Side-chain replacements in a minibinder for a PIN domain protein

The target was a ribonuclease PIN domain-containing protein from Methanosarcina.

Target sequence, possibly one domain of the protein: MDYYTKREKRRKMTSYIADSAVFIMGNCNVDSSLLITVPSVVDELKSRDAVLRFDLAKEGGLRVEWPEPEMVKEVREKAEQTRDSEELSKTDLEILAKALEHRETAVLLTDDYAVQNVAVQLGIQVKPIAQKKIKDVLIWQKQCIGCKKTFEKGDECPICGSPLKKKRKKRLKSKSHQES

Starting binder, 93 residues: MSELEREIARLRAEADREYDRFMRRYGGSDERLVENMEILHRLALEKLEDVRAGRPFPNEGPSEEERIVALRAFMGPVLRLMRRVARRAEAQQ

Structure prediction before any mutation:
């Protein structure tokens, strides 16, 4: 009974795996003592605001941990099987791997659509970084690199023949309640 | 006044005191240290306002007590870093 109690307590704590946007956007309300990130996320922080938000999180208990190499390999293989690998950076693979390592108790915090897709396929629980606009689901569309017109699908613009690239589609936004 | 509102006011006053003291004594010092103090103070005030406005946590419906705990867990480090910036500015004189 008591011989497994310490390990059971650790499994019951929810932890949150943070991508770079947590520090760049600054709208995360998770207690820093519950946050985990990876070194490659830290390396991506360029603005002083983002670096200071990271430093604050570290002071508050955020942990920086290397992902297990075998978890990175598993994430890479899954992304290749589903053709998502071209949309995932090295950092994306590493935060997914860290989240996979703790799949039973972790929540991956990300607004990145491609990362969310792979996380779901790996059975990783995902939440947006802030819970104020869950209804604002991002929808992908195509935009012509030449004329900038947008279309629902296709690989080339029906007007000018230039390639179409993936772009986020605007949705009707709920007006958030905010006062200064 | 609720317990949360009192704690927000207390922490706001503490952050403002650290900022004002620094800017009065070291506002003309190393511009990197001044910029760090400006950012830390702004981040403190933004967090205090988010908590006052009742912004949701990723966890389900946190209580007032949980909000106070979370606020202290954020503001403690902020105040410590503000004091560290002030100590670095003092050491450079």
């Amino acid at each position: 009974m008591d011989y497994y109690t310490k390990r059971e307590k650790r499994r019951k704590m929810t932890s949150y795996i943070a991508d770079s946007a947590v520090f760049i956007m600054g709208n995360c309300n998770v207690d820093s003592s519950l946050l985990i990130t990876v070194p490659s996320v830290v390396d991506e922080l360029k603005s002083r605001d983002a670096v200071l938000r990271f430093d604050l999180a570290k002071e508050g208990g955020l942990r920086v941990e290397w992902p297990e190499p075998e978890m990175v390999k598993e994430v890479r293989e899954k992304a290749e099987q589903t053709r998502d690998s071209e949309e995932l950076s090295k950092t994306d693979l590493e935060i997914l791997a860290k989240a996979l390592e703790h799949r039973e108790t972790a929540v991956l915090l990300t607004d990145d659509y491609a990362v969310q897709n792979v996380a779901v396929q790996l059975g990783i629980q995902v939440k947006p970084i802030a819970q104020k606009k869950i209804k604002d689901v991002l929808i992908w569309q195509k935009q012509c690199i030449g004329c900038k017109k947008t279309f629902e699908k296709g690989d080339e613009c029906p007007i000018c023949g230039s390639p179409l690239k993936k772009k986020r589609k605007k949705r009707l936004k709920s007006k958030s309640h905010q006062e200064s | 006044m609720s317990e949360l509102e009192r704690e927000i006011a207390r922490l706001r006053a503490e952050a403002d005191r650290e900022y004002d003291r620094f800017m009065r004594r070291y506002g003309g010092s190393d511009e990197r240290l001044v910029e760090n103090m400006e950012i830390l103070h702004r981040l403190a005030l933004e967090k205090l306002e988010d908590v006052r406005a009742g912004r949701p946590f990723p966890n389900e419906g946190p209580s007032e007590e949980e909000r106070i705990v979370a606020l202290r867990a954020f503001m403690g480090p902020v105040l410590r870093l503000m004091r560290r910036v002030a100590r670095r500015a003092e050491a450079q004189q």

The site on the target had two parts. A helical stretch carried L52 and L56 among the charged R48, D49, R53, D55 and E59. Beside it lay a patch built from the target's loop residues C28, N29, V30 and K127 and its strand residues Y16 and L109.

Binding was never measured, and every structure and outcome here came from computational prediction. Each step made one replacement in the best binder so far, called the parent.

The first step was I39Q, in the binder's second helix. The starting design could not be placed reliably on the target, so I39 had no assignable partners. The variant was predicted to bind more weakly. Its placement was also uncertain, leaving no contacts to explain the result.

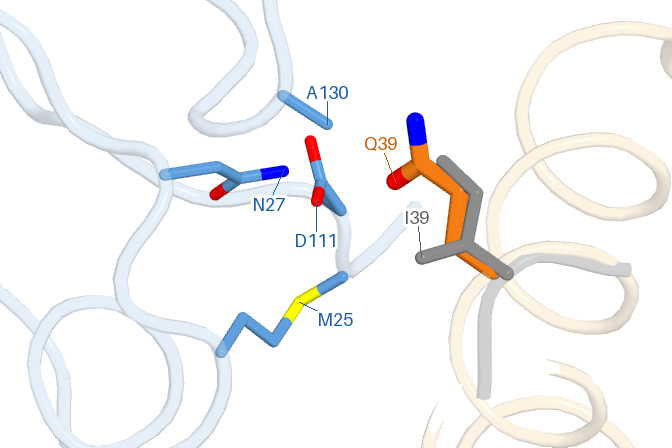
I39Q (old side chain gray, new orange) with target M25, N27, D111 and A130 (blue), the old binder overlaid on the new pose. Dashes in these pictures mark polar contacts in a single prediction; a bond that most other predictions lack is treated as absent in the text.

L81R changed a third-helix leucine whose partners were likewise unknown. This design was predicted to bind more tightly and became the parent. It took a defined position, with a salt bridge from R81 to target E59 that may have helped anchor it.

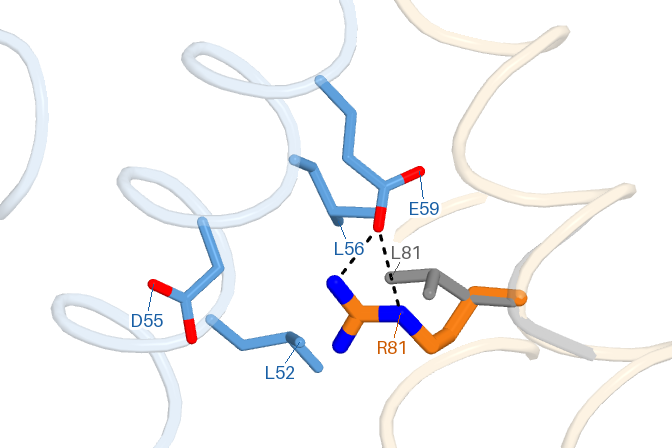
L81R with target L52, D55, L56 and E59, the old binder overlaid on the new pose.

R55P replaced a loop arginine that lay against target N27 and made a backbone hydrogen bond to target N29. Predicted binding weakened, and the binder no longer had a reliable placement. Proline restricts the backbone and lacks an amide hydrogen, either of which could have disturbed the loop.

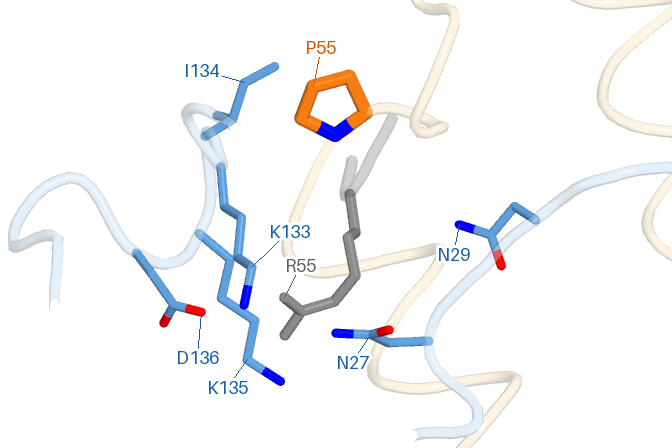
R55P overlaid on the earlier pose, near target N27, N29 and K133 to D136.

R55Q exchanged the same arginine for a flexible, neutral residue. It too was predicted to bind more weakly, with no dependable pose. Proline's rigidity was therefore unlikely to be the whole explanation, and arginine's length or charge probably mattered. R55 stayed.

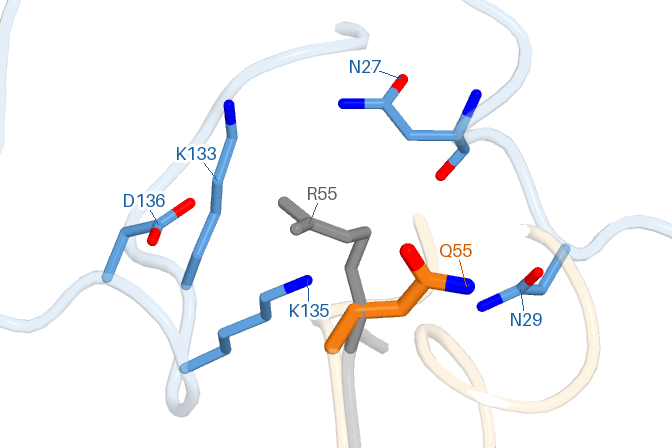
R55Q overlaid on the earlier pose, near target N27, N29, K133, K135 and D136.

In the second helix, N36D altered an asparagine that hydrogen-bonded to target R48. Tighter binding was predicted, and the replacement was kept. D36 formed a salt bridge with target R48 and rested on target L52, suggesting a benefit from adding charge at similar size. As the binder shifted, I39 reached target D49, while E35 lost its bridge to target R48, and L40 and L43 left target L52.

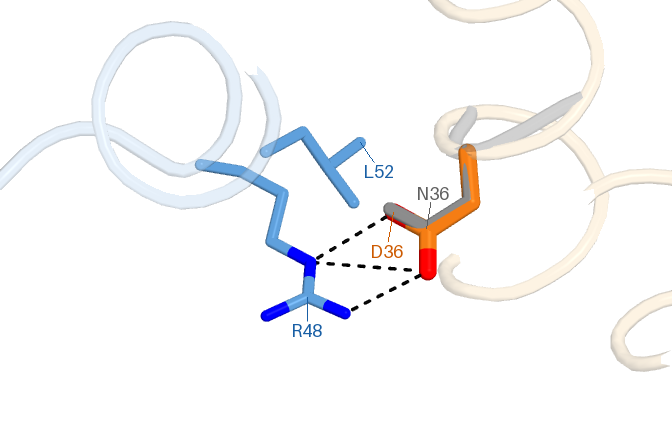
N36D with target R48 and L52, the old binder overlaid on the new pose.

E65M replaced a third-helix glutamate that had no lasting contact with the target. Predicted binding was about the same, and the parent stood. Although the pose moved, methionine found no consistent partner either.

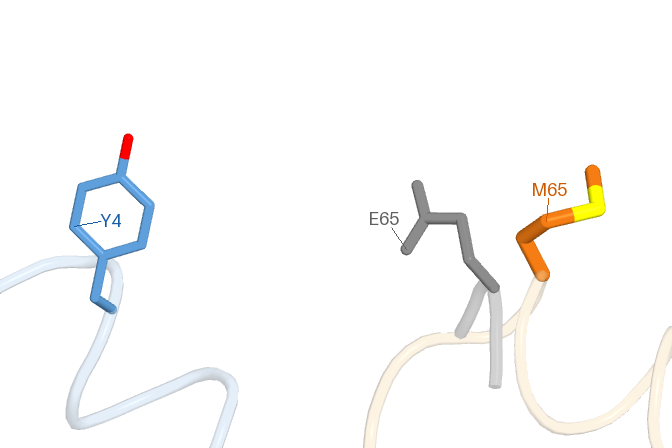
E65M with target Y4.

I39S shortened a side chain that lay across target R48, D49 and L52. The variant was predicted to bind far more weakly. Serine hydrogen-bonded to target D49, and in the shifted pose E35 regained its bridge to target R48. Neither apparently made up for the nonpolar surface that isoleucine had buried.

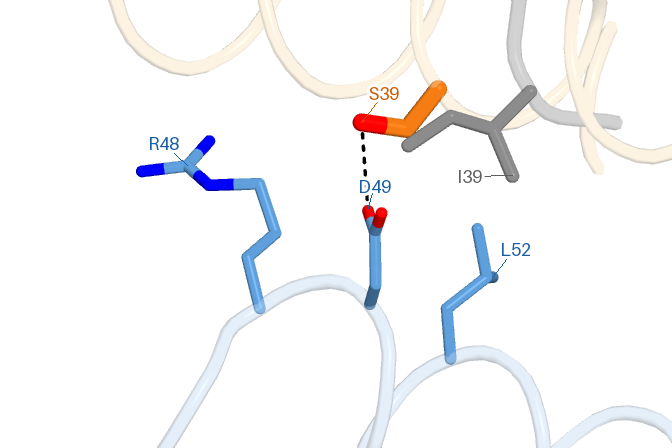
I39S with target R48, D49 and L52.

R81L restored the original leucine in place of an arginine that now formed salt bridges with target D55 and E59. The result was predicted to bind more tightly and became the parent. L81 packed against target D55, L56 and E59, and the binder moved, with R80 taking up a bridge to target E59 and P58 leaving target Y16. The preference at position 81 thus seemed to depend on context: with D36 present, leucine could add packing while a neighbor supplied the charge.

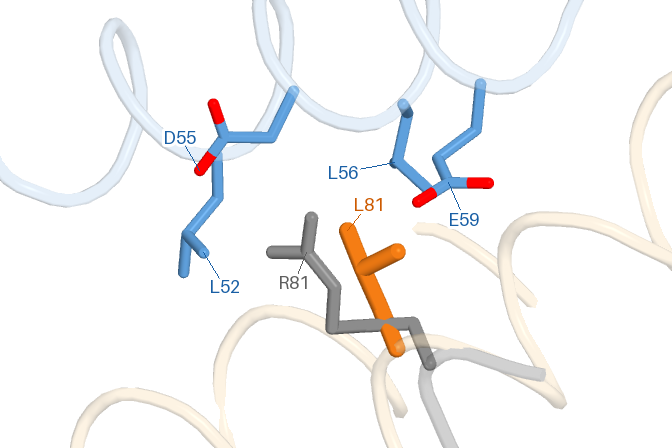
R81L with target L52, D55, L56 and E59.

P56L changed a loop proline that only grazed target N29. Much tighter binding was predicted, and L56 was carried forward. Leucine itself made no more contact than proline had. However, the pose shifted so that D50 touched and hydrogen-bonded to target N29 and R55 gained a backbone hydrogen bond to it, while P58 left target V30. Removing the proline ring plausibly let these neighbors settle around the target's loop.

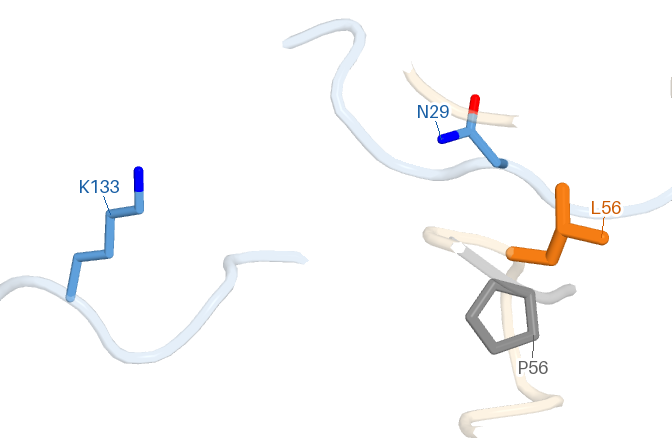
P56L with target N29 and K133.

F57H replaced a ring nestled among target Y16, C28, N29, V30, L109 and K127, at a position that also shared a backbone-to-backbone hydrogen bond with target N29. This variant was predicted to bind more weakly. Histidine packed and hydrogen-bonded only with target N29. In the altered pose, L40 lost target L52, L43 lost target L56, and D50 lost its hydrogen bond to target N29. The smaller, more polar ring probably suited this largely nonpolar patch less well.

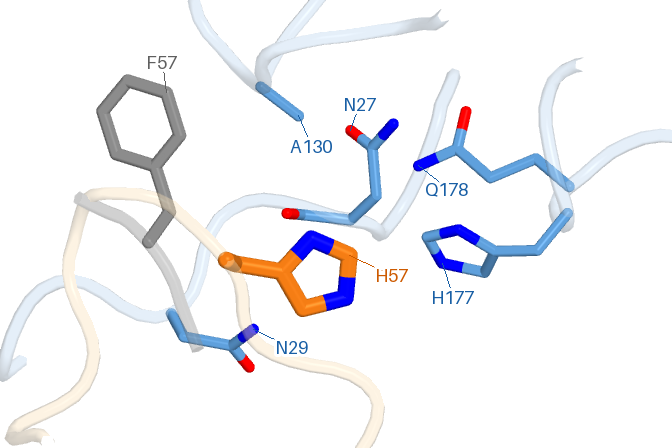
F57H with target N27, N29, A130, H177 and Q178, the old binder overlaid on the new pose.

K47M removed a second-helix amine that hydrogen-bonded to target N29. The prediction showed little change in binding, so lysine remained. Methionine just brushed target L56, and the binder's F74 moved from that leucine to target N29 and V30.

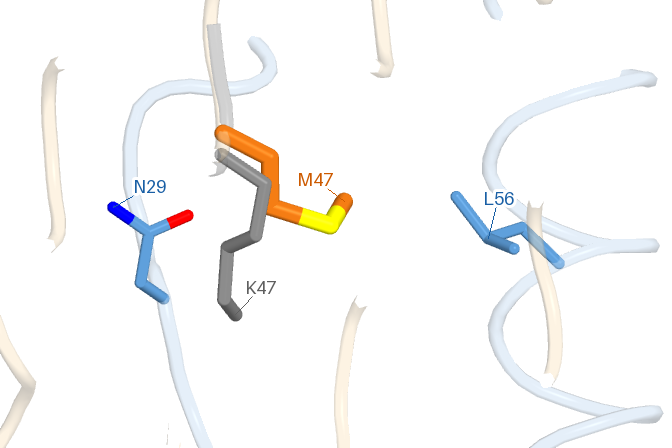
K47M with target N29 and L56.

K47H put a ring in place of the same hydrogen-bonding lysine. Again the variant was predicted to bind about as tightly as the parent, which was retained. Histidine scarcely reached target N29, and packing was lost between D50 and target N29 and between F57 and target Y16. Together, the two replacements suggested that the lysine's hydrogen bond was dispensable.

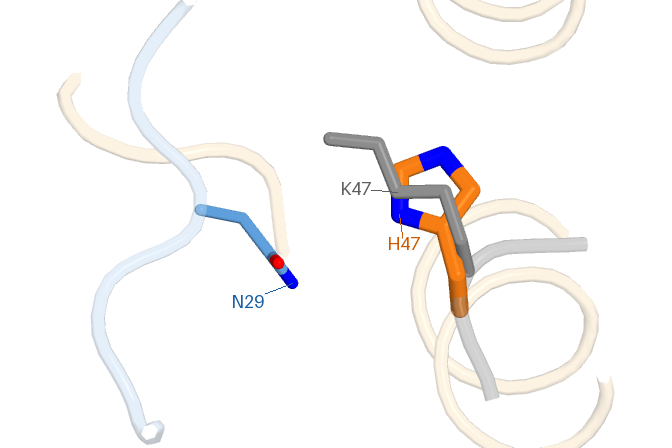
K47H with target N29.

L43F enlarged a side chain resting on target R53 and L56. Predicted binding held steady, and leucine stayed. Phenylalanine covered target D49, L52 and R53, but L40 lost touch with target L52 and L56, so the gains and losses may have cancelled.

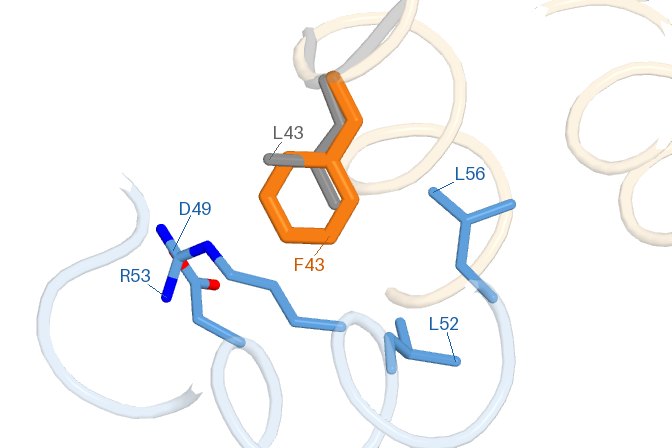
L43F with target D49, L52, R53 and L56.

R32E reversed the charge of a residue at the very edge of contact with target R48. It made no appreciable difference to predicted binding and was not kept. Glutamate remained just as peripheral, probably too distant for a useful salt bridge.

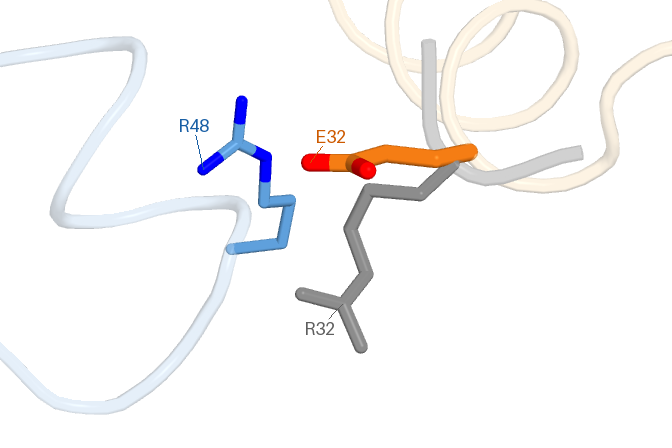
R32E with target R48.

R80Y replaced an arginine paired with target E59. Binding was predicted to be much the same, leaving the parent in place. Tyrosine lay against that glutamate, and the binder's R84 also lost its bridge to it. The new packing may have compensated, or these bridges may have contributed little.

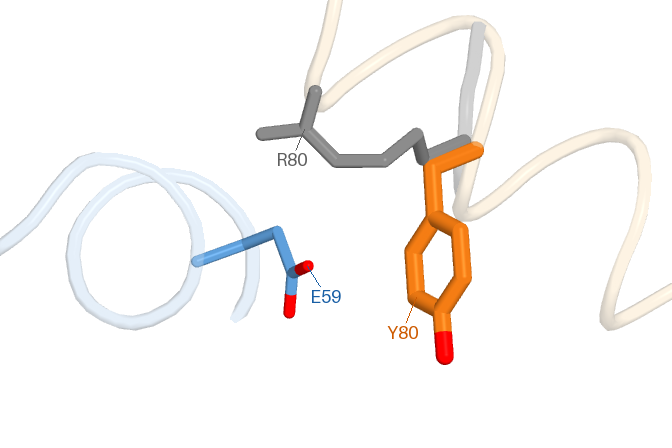
R80Y with target E59.

D36Y exchanged the aspartate that bridged to target R48 and touched target L52. Weaker binding was predicted. Tyrosine still met target L52 and hydrogen-bonded to target D55. Elsewhere, E35 paired with target R48, L43 reached target L52, and R42 was no longer near the like charge of target R53. That these apparent gains fell short suggested that a compact acid at position 36 was particularly useful.

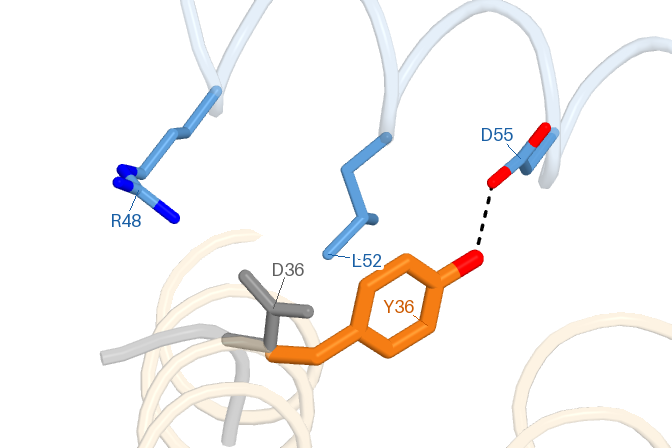
D36Y with target R48, L52 and D55.

G61N added a side chain at a loop position with no persistent target contact. Predicted binding was essentially unchanged, and glycine was retained. Asparagine also stayed clear of the interface.

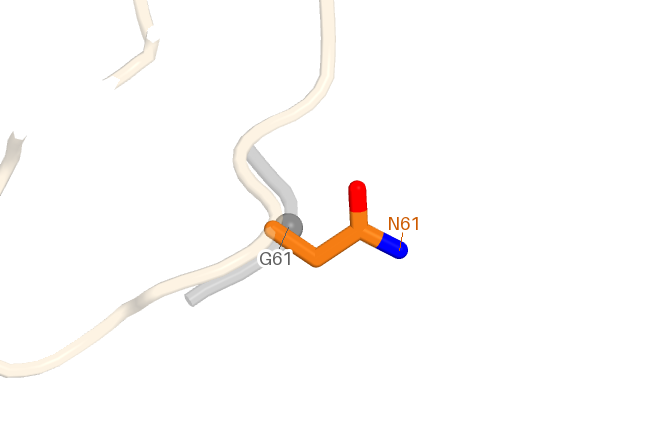
G61N, with no target residue near enough to draw.

V78K replaced a third-helix valine that sat against target L56. The variant was predicted to bind more weakly. Lysine still touched that leucine, but the binder's L43 and F74 both lost contact with it. A long, charged side chain probably disrupted the nonpolar cluster.

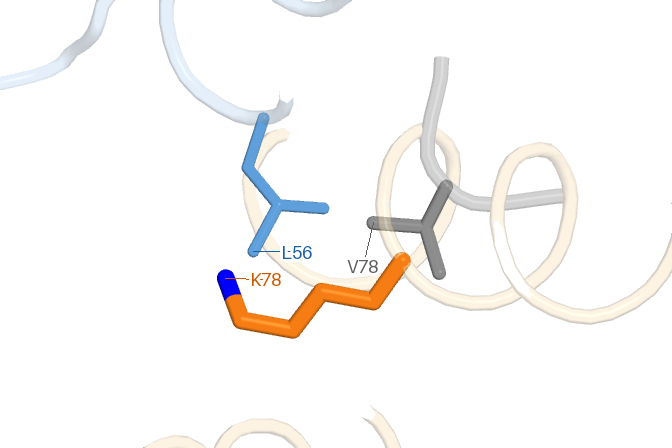
V78K with target L56.

The best design in the series carried N36D and P56L, with position 81 back at leucine. It was predicted to bind far more tightly than the start, through a confidently modelled interface.

Final binder: MSELEREIARLRAEADREYDRFMRRYGGSDERLVEDMEILHRLALEKLEDVRAGRLFPNEGPSEEERIVALRAFMGPVLRLMRRVARRAEAQQ

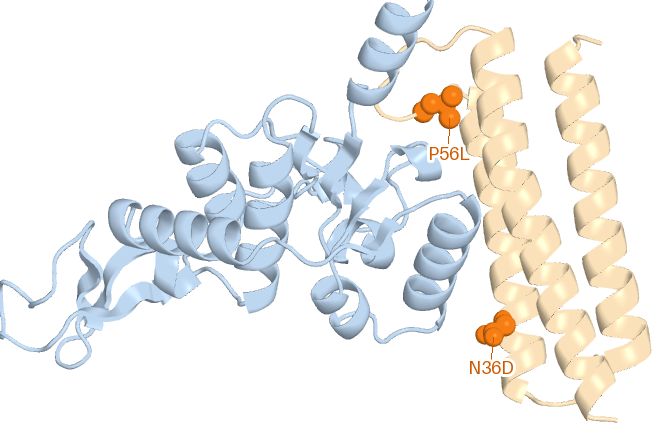
The final complex, with the target pale blue, the binder pale orange and the side chains that differ from the start as orange spheres.

On the target's helical stretch, the predictions favored a nonpolar core with charged edges. The binder's I39, L40, L43, F74, V78 and L81 covered target L52 and L56, and a small acid at binder position 36 paired with target R48. Binder R42 bridged to target D49, and binder R80 and R84 to target E59, although that pair appeared replaceable. At the neighboring patch, the predictions favored a nonpolar aromatic ring at binder position 57, arginine at 55 and leucine over proline at 56, with the binder's loop backbone and D50 hydrogen-bonding to target N29.

Binder positions 32, 43, 47, 61, 65 and 80 tolerated the replacements tried, without gain. The changes to avoid, according to the predictions, were a polar residue at 39, lysine at 78, histidine at 57, tyrosine at 36, and proline or glutamine at 55.